Q: Which residue stands out at this site on the YokE-like PH domain-containing protein from Bacillaceae? Here are the sequences, each numbered sequentially.

Target: MEILANLPYIIITRSIENNIQFQREEEHEITLSSQQVCTSFDSFLLDEVLDISYRFFSKDMGFLYLHTTKGMHAYAVKTSPKPFIEKFKSIK

Starting nanobody: QLQLQESGPGLVKPSETLSLTCTVSGGSVGDIFAQHGWIRQPPGKGLEWIGHIGYGEGPYYNPSLENRVTISVDTSKNQFSLKLSSVTAADTAVYYCARSEIDFGYDGTVDYRGQGTLVTVSS

A: Target His67, a strand residue around which the binder's CDR2 gathers. Every structure and binding effect discussed here is predicted by computation, not measured.

Q: Each step alters the current lead, the best binder so far. What does Q35F do in CDR1?

A: It is expected to enhance affinity greatly and becomes the current lead. Gln35 rests on target Met72, while Phe35 also reaches Tyr65 and His67. The ring probably fills this aromatic, partly nonpolar patch better than an amide.

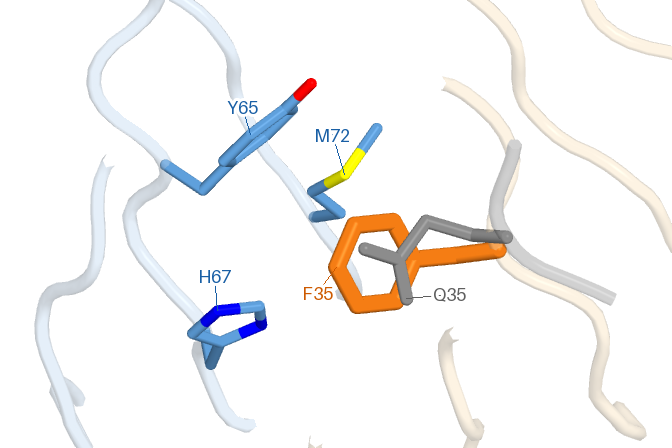
Q35F, with the old side chain gray, the new one orange, and target Tyr65, His67 and Met72 blue. Throughout, dashed lines are the polar contacts of just the one model drawn; the text follows the consensus of the predictions, so the two can differ.

Q: And Y60F, in CDR2?

A: The modelled interface deteriorates sharply. Both rings lie against target Asp51 and His67, which points to the missing hydroxyl. It hydrogen-bonds to Asp51 in the starting design and may suit these polar surroundings.

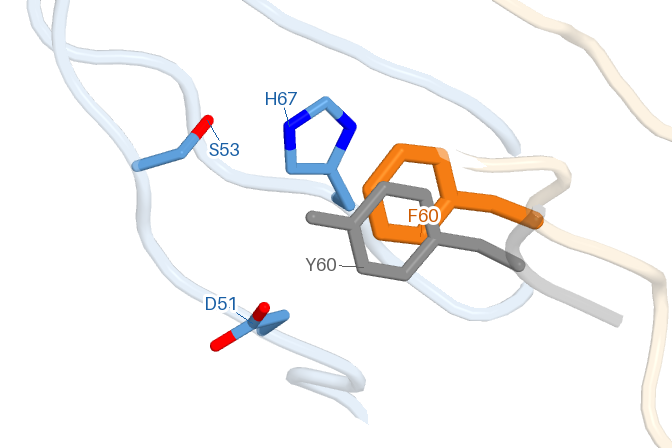
Y60F beside target Asp51, Ser53 and His67.

Q: What about Y60P?

A: This is expected to reduce affinity greatly. No reliable binding arrangement emerges, so contacts cannot explain it, though proline both removes the ring and constrains the backbone.

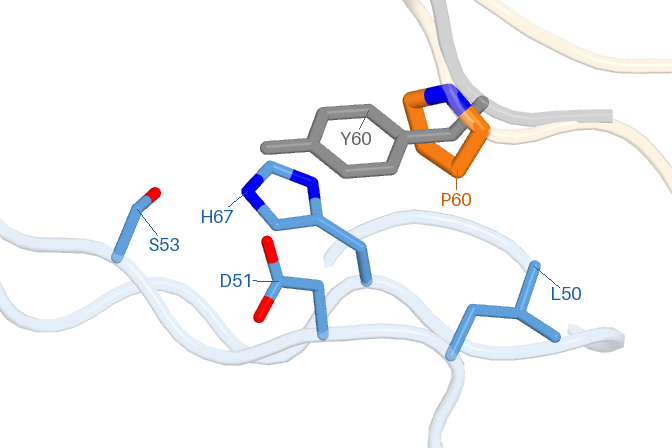
Y60P overlaid on the earlier pose, with target Leu50, Asp51, Ser53 and His67.

Q: How does Y106R fare in CDR3?

A: The modelled interface improves, and the change is kept. Tyr106 has no stable contact in the preceding lead, whereas Arg106 forms a salt bridge with target Asp42 and both touches and hydrogen-bonds to His73. Charge pairing plausibly helps. Binder Ile102 also gains contact with target Ala74.

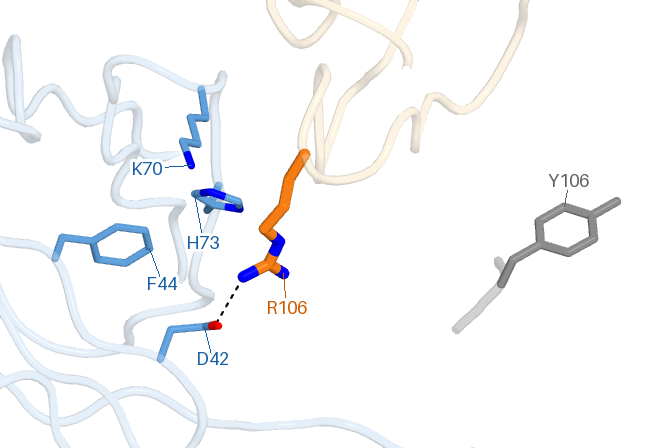
Y106R near target Asp42 and His73, with the old binder overlaid on the new pose.

Q: What happens with F33W in CDR1 plus D107G in CDR3?

A: Together they are expected to enhance affinity, and both carry forward. Phe33 touches target Arg55 and Phe57; Trp33 keeps only Phe57. Asp107 has no settled partner, but Gly107 bonds backbone to backbone with target Ala76, perhaps helped by glycine's flexibility.

The binder shifts, bringing its Pro63, Ile102 and Phe104 against target Leu50, Tyr65 and Phe57, respectively. It gives up Glu57's salt bridge to target Arg55, Tyr60's hydrogen bond to target Asp51 and Ile102's backbone bond to target Ala74. Neither change can be credited alone.

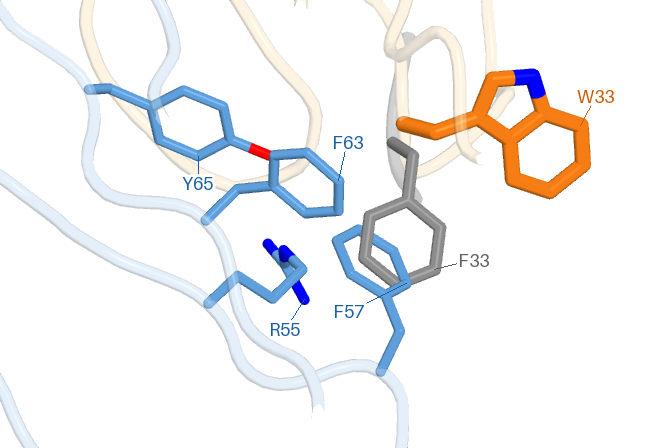
F33W among target Arg55, Phe57, Phe63 and Tyr65.

Q: What comes of Y55V in CDR2?

A: Predicted affinity is essentially unchanged, so the current lead stays. Either residue hydrogen-bonds to target Arg55 through its backbone, which may be why the side chain matters little.

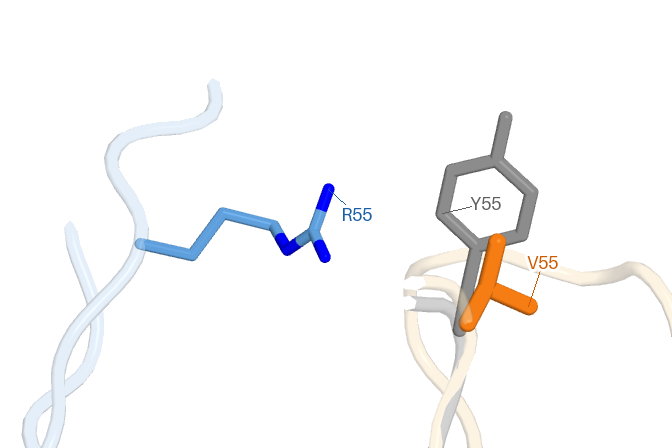
Y55V next to target Arg55.

Q: And F104L, in CDR3?

A: The modelled interface deteriorates markedly. Phe104 sits against target Phe57 and Phe63; Leu104 instead touches target Ile12 and bonds to its backbone. Despite new contacts elsewhere, binder Arg106 and Gly107 lose their backbone bonds to target Ile12 and Ala76. The aromatic ring may hold the loop in register.

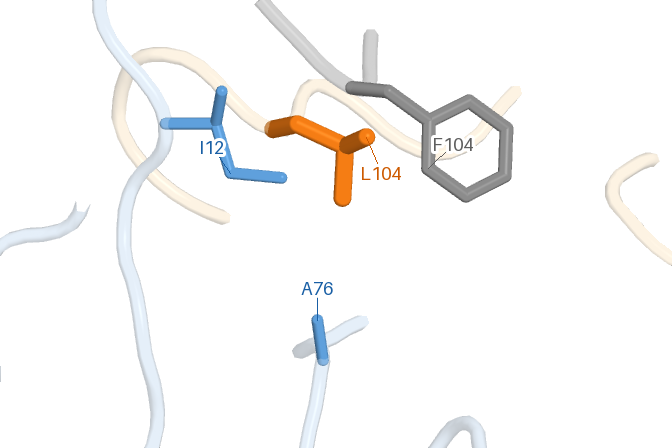
F104L near target Ile12 and Ala76, with the old binder overlaid on the new pose.

Q: Suppose F35I comes with Y60N?

A: That step is expected to reduce affinity greatly. It removes both rings that meet target His67, but the variant cannot be placed with confidence, and each change's share is unclear.

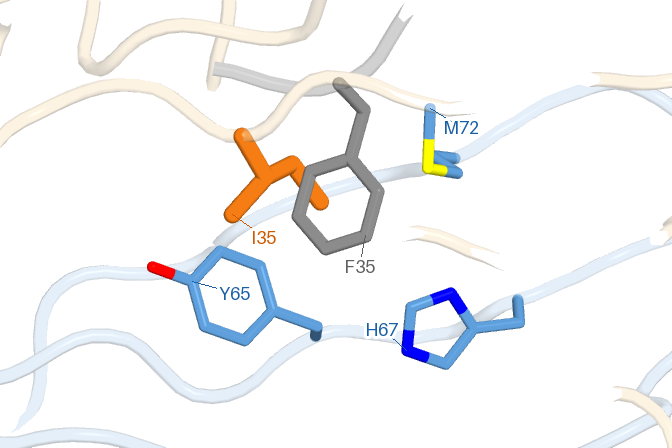
F35I with target Tyr65, His67 and Met72.

Q: How about I32Y in CDR1 with F104N?

A: The modelled interface deteriorates severely. Tyr32 keeps Ile32's contact with target Phe57 and adds a backbone bond to Arg55, but Asn104 only grazes target Arg14 and Phe63. Binder Trp33 leaves target Phe57, and Gly107 loses its backbone bond. Lost aromatic packing would fit F104L, though I32Y's effect is not isolated.

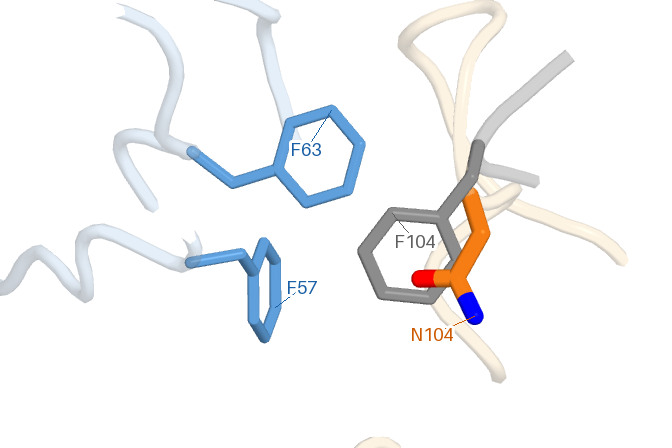
F104N beside target Phe57 and Phe63.

Q: And Y60S with the CDR3 change S100V?

A: The pair is expected to reduce affinity substantially. In the current lead, Ser100 merely brushes target Met72, while Tyr60 lies on target Asp51 and His67. The variant's placement is too uncertain to compare contacts.

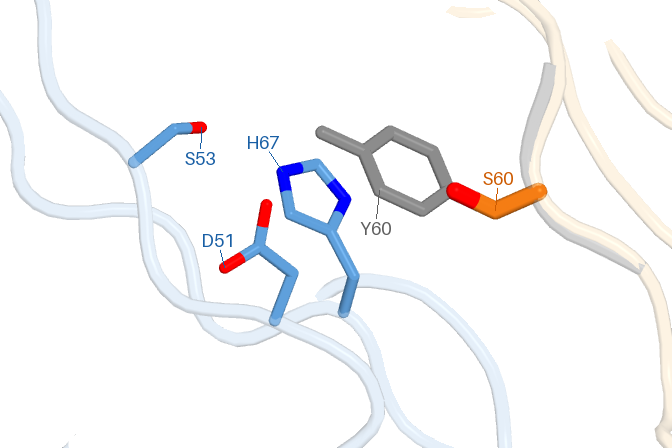
Y60S overlaid on the earlier pose, with target Asp51, Ser53 and His67.

Q: What does I102W do in CDR3?

A: The modelled interface deteriorates. Ile102 touches target Phe63 and Tyr65; tryptophan trades Tyr65 for Ala74, Tyr75 and Ala76. Binder Glu57 regains its salt bridge, but Arg106 and Gly107 lose their backbone bonds, suggesting that the bulk displaces the loop.

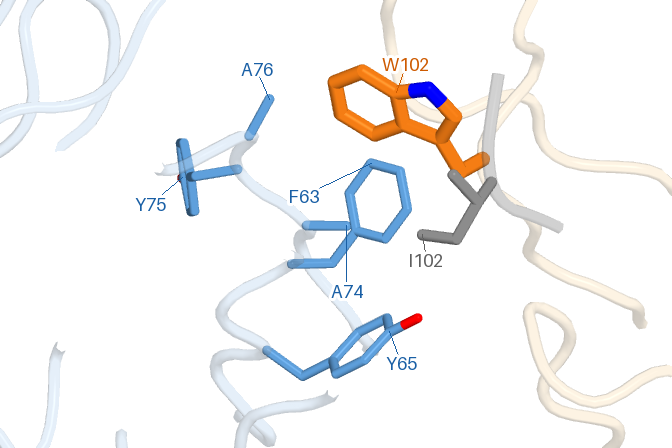
I102W among target Phe63, Tyr65, Ala74, Tyr75 and Ala76.

Q: What about Y60T with F104I?

A: This step is expected to reduce affinity greatly. Smaller, branched side chains replace the rings facing target His67 and Phe63, and no dependable pose shows what they do instead.

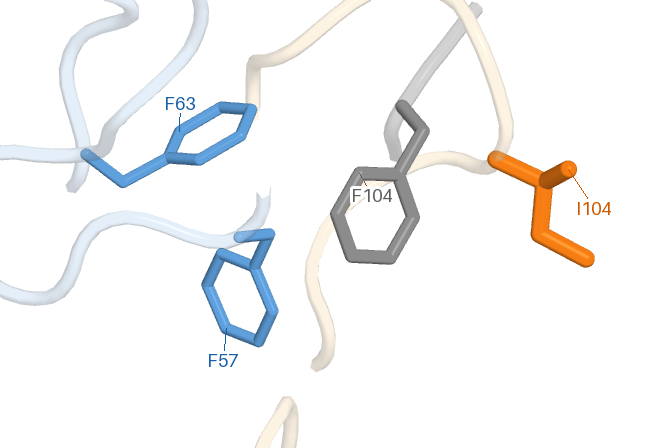
F104I overlaid on the earlier pose, with target Phe57 and Phe63.

Q: How does E57G fare in CDR2?

A: The modelled interface deteriorates sharply. Glu57 hydrogen-bonds to target Ser53 and His67, while glycine holds no lasting contact. Binder Tyr55, Gly56 and Tyr60 pick up interactions, but these apparently cannot replace the carboxylate.

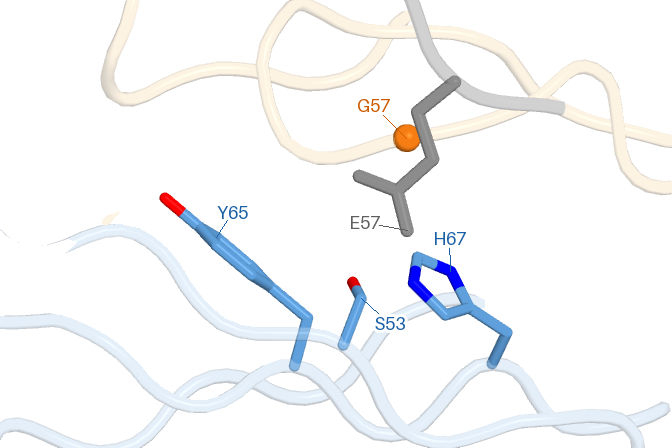
E57G near target Ser53, Tyr65 and His67.

Q: And F35Y?

A: It is expected to reduce affinity greatly. Both rings meet target Tyr65, His67 and Met72, but binder Trp33 loses target Phe57, and framework Trp49 loses target Lys70. The added hydroxyl may be hard to bury, disturbing the fit.

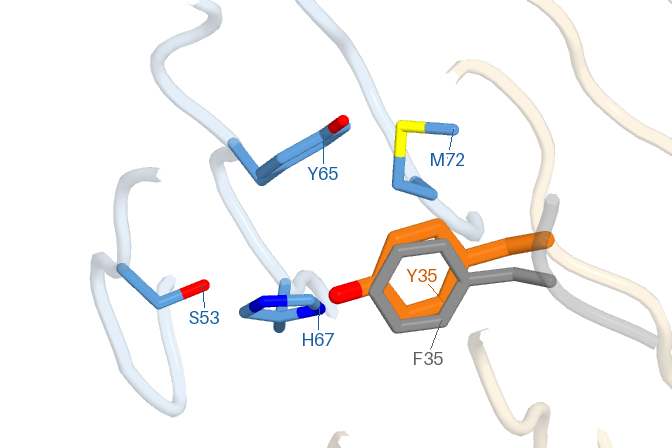
F35Y with target Ser53, Tyr65, His67 and Met72.

Q: What if Y60F and F104L are combined?

A: The modelled interface deteriorates severely, as it does with each separately. Without a trustworthy pose, contacts add no explanation.

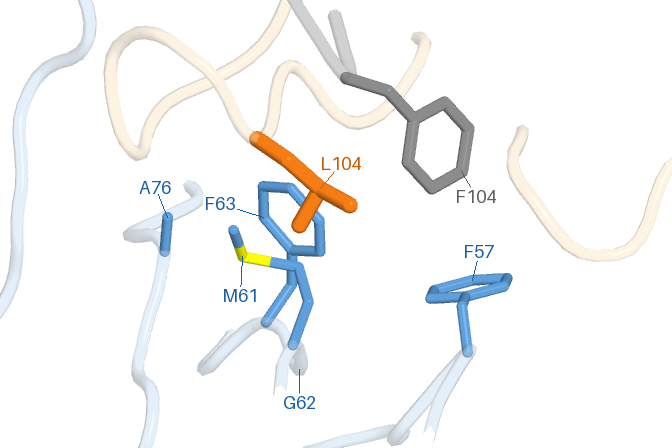
F104L overlaid on the earlier pose, near target Phe57, Phe63 and Ala76.

Q: And Y60L with G107L?

A: They are expected to reduce affinity greatly. Leu60 keeps target His67 but loses Asp51, and Leu107 lacks glycine's bond to target Ala76. The binder shifts, losing the hydrogen bonds from its Glu57 and Arg106. Either change could be responsible.

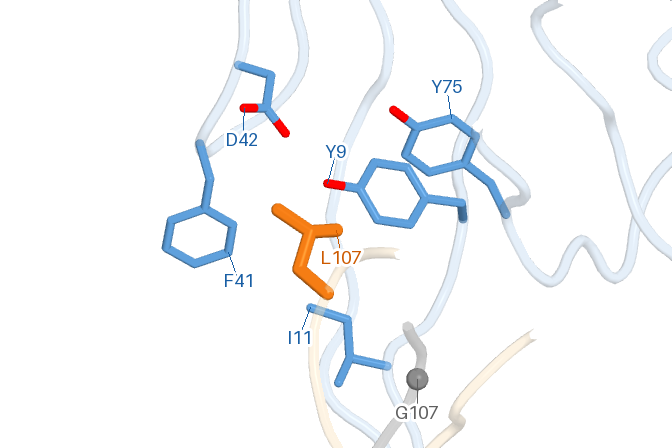
G107L near target Ile11, Phe41 and Tyr75, with the old binder overlaid on the new pose.

Q: Which design is best overall?

A: The one carrying Q35F, Y106R, F33W and D107G. Its interface is confidently modelled and far better than the starting one.

Its sequence: QLQLQESGPGLVKPSETLSLTCTVSGGSVGDIWAFHGWIRQPPGKGLEWIGHIGYGEGPYYNPSLENRVTISVDTSKNQFSLKLSSVTAADTAVYYCARSEIDFGRGGTVDYRGQGTLVTVSS

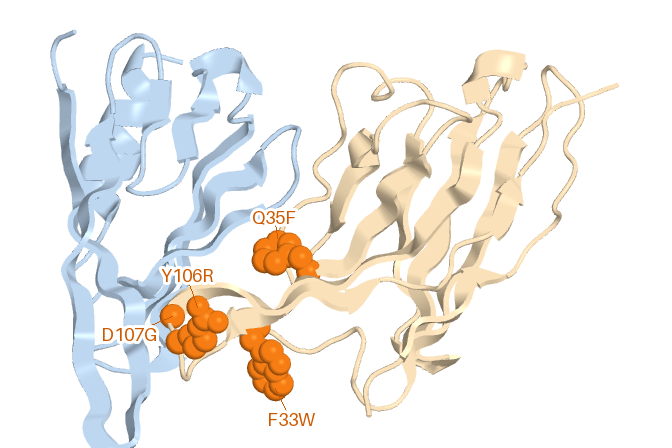
The whole complex, target pale blue and binder pale orange, with side chains that differ from the start as orange spheres.

Q: So what does this target want from a binder?

A: Around target His67, the predictions favor phenylalanine at binder position 35, a hydrogen-bonding glutamate at 57 and tyrosine at 60. The rings are not interchangeable: avoid adding a hydroxyl at 35 or removing it at 60.

Against target Phe57, Phe63 and Tyr65, they favor an aromatic Phe104 and a compact Ile102, so avoid losing the ring at 104 or putting tryptophan at 102. Binder Arg106 and Gly107, the latter favored together with Trp33, make backbone bonds to target Ile12 and Ala76 that appear worth preserving. Binder position 55, which also bonds through its backbone, tolerates valine.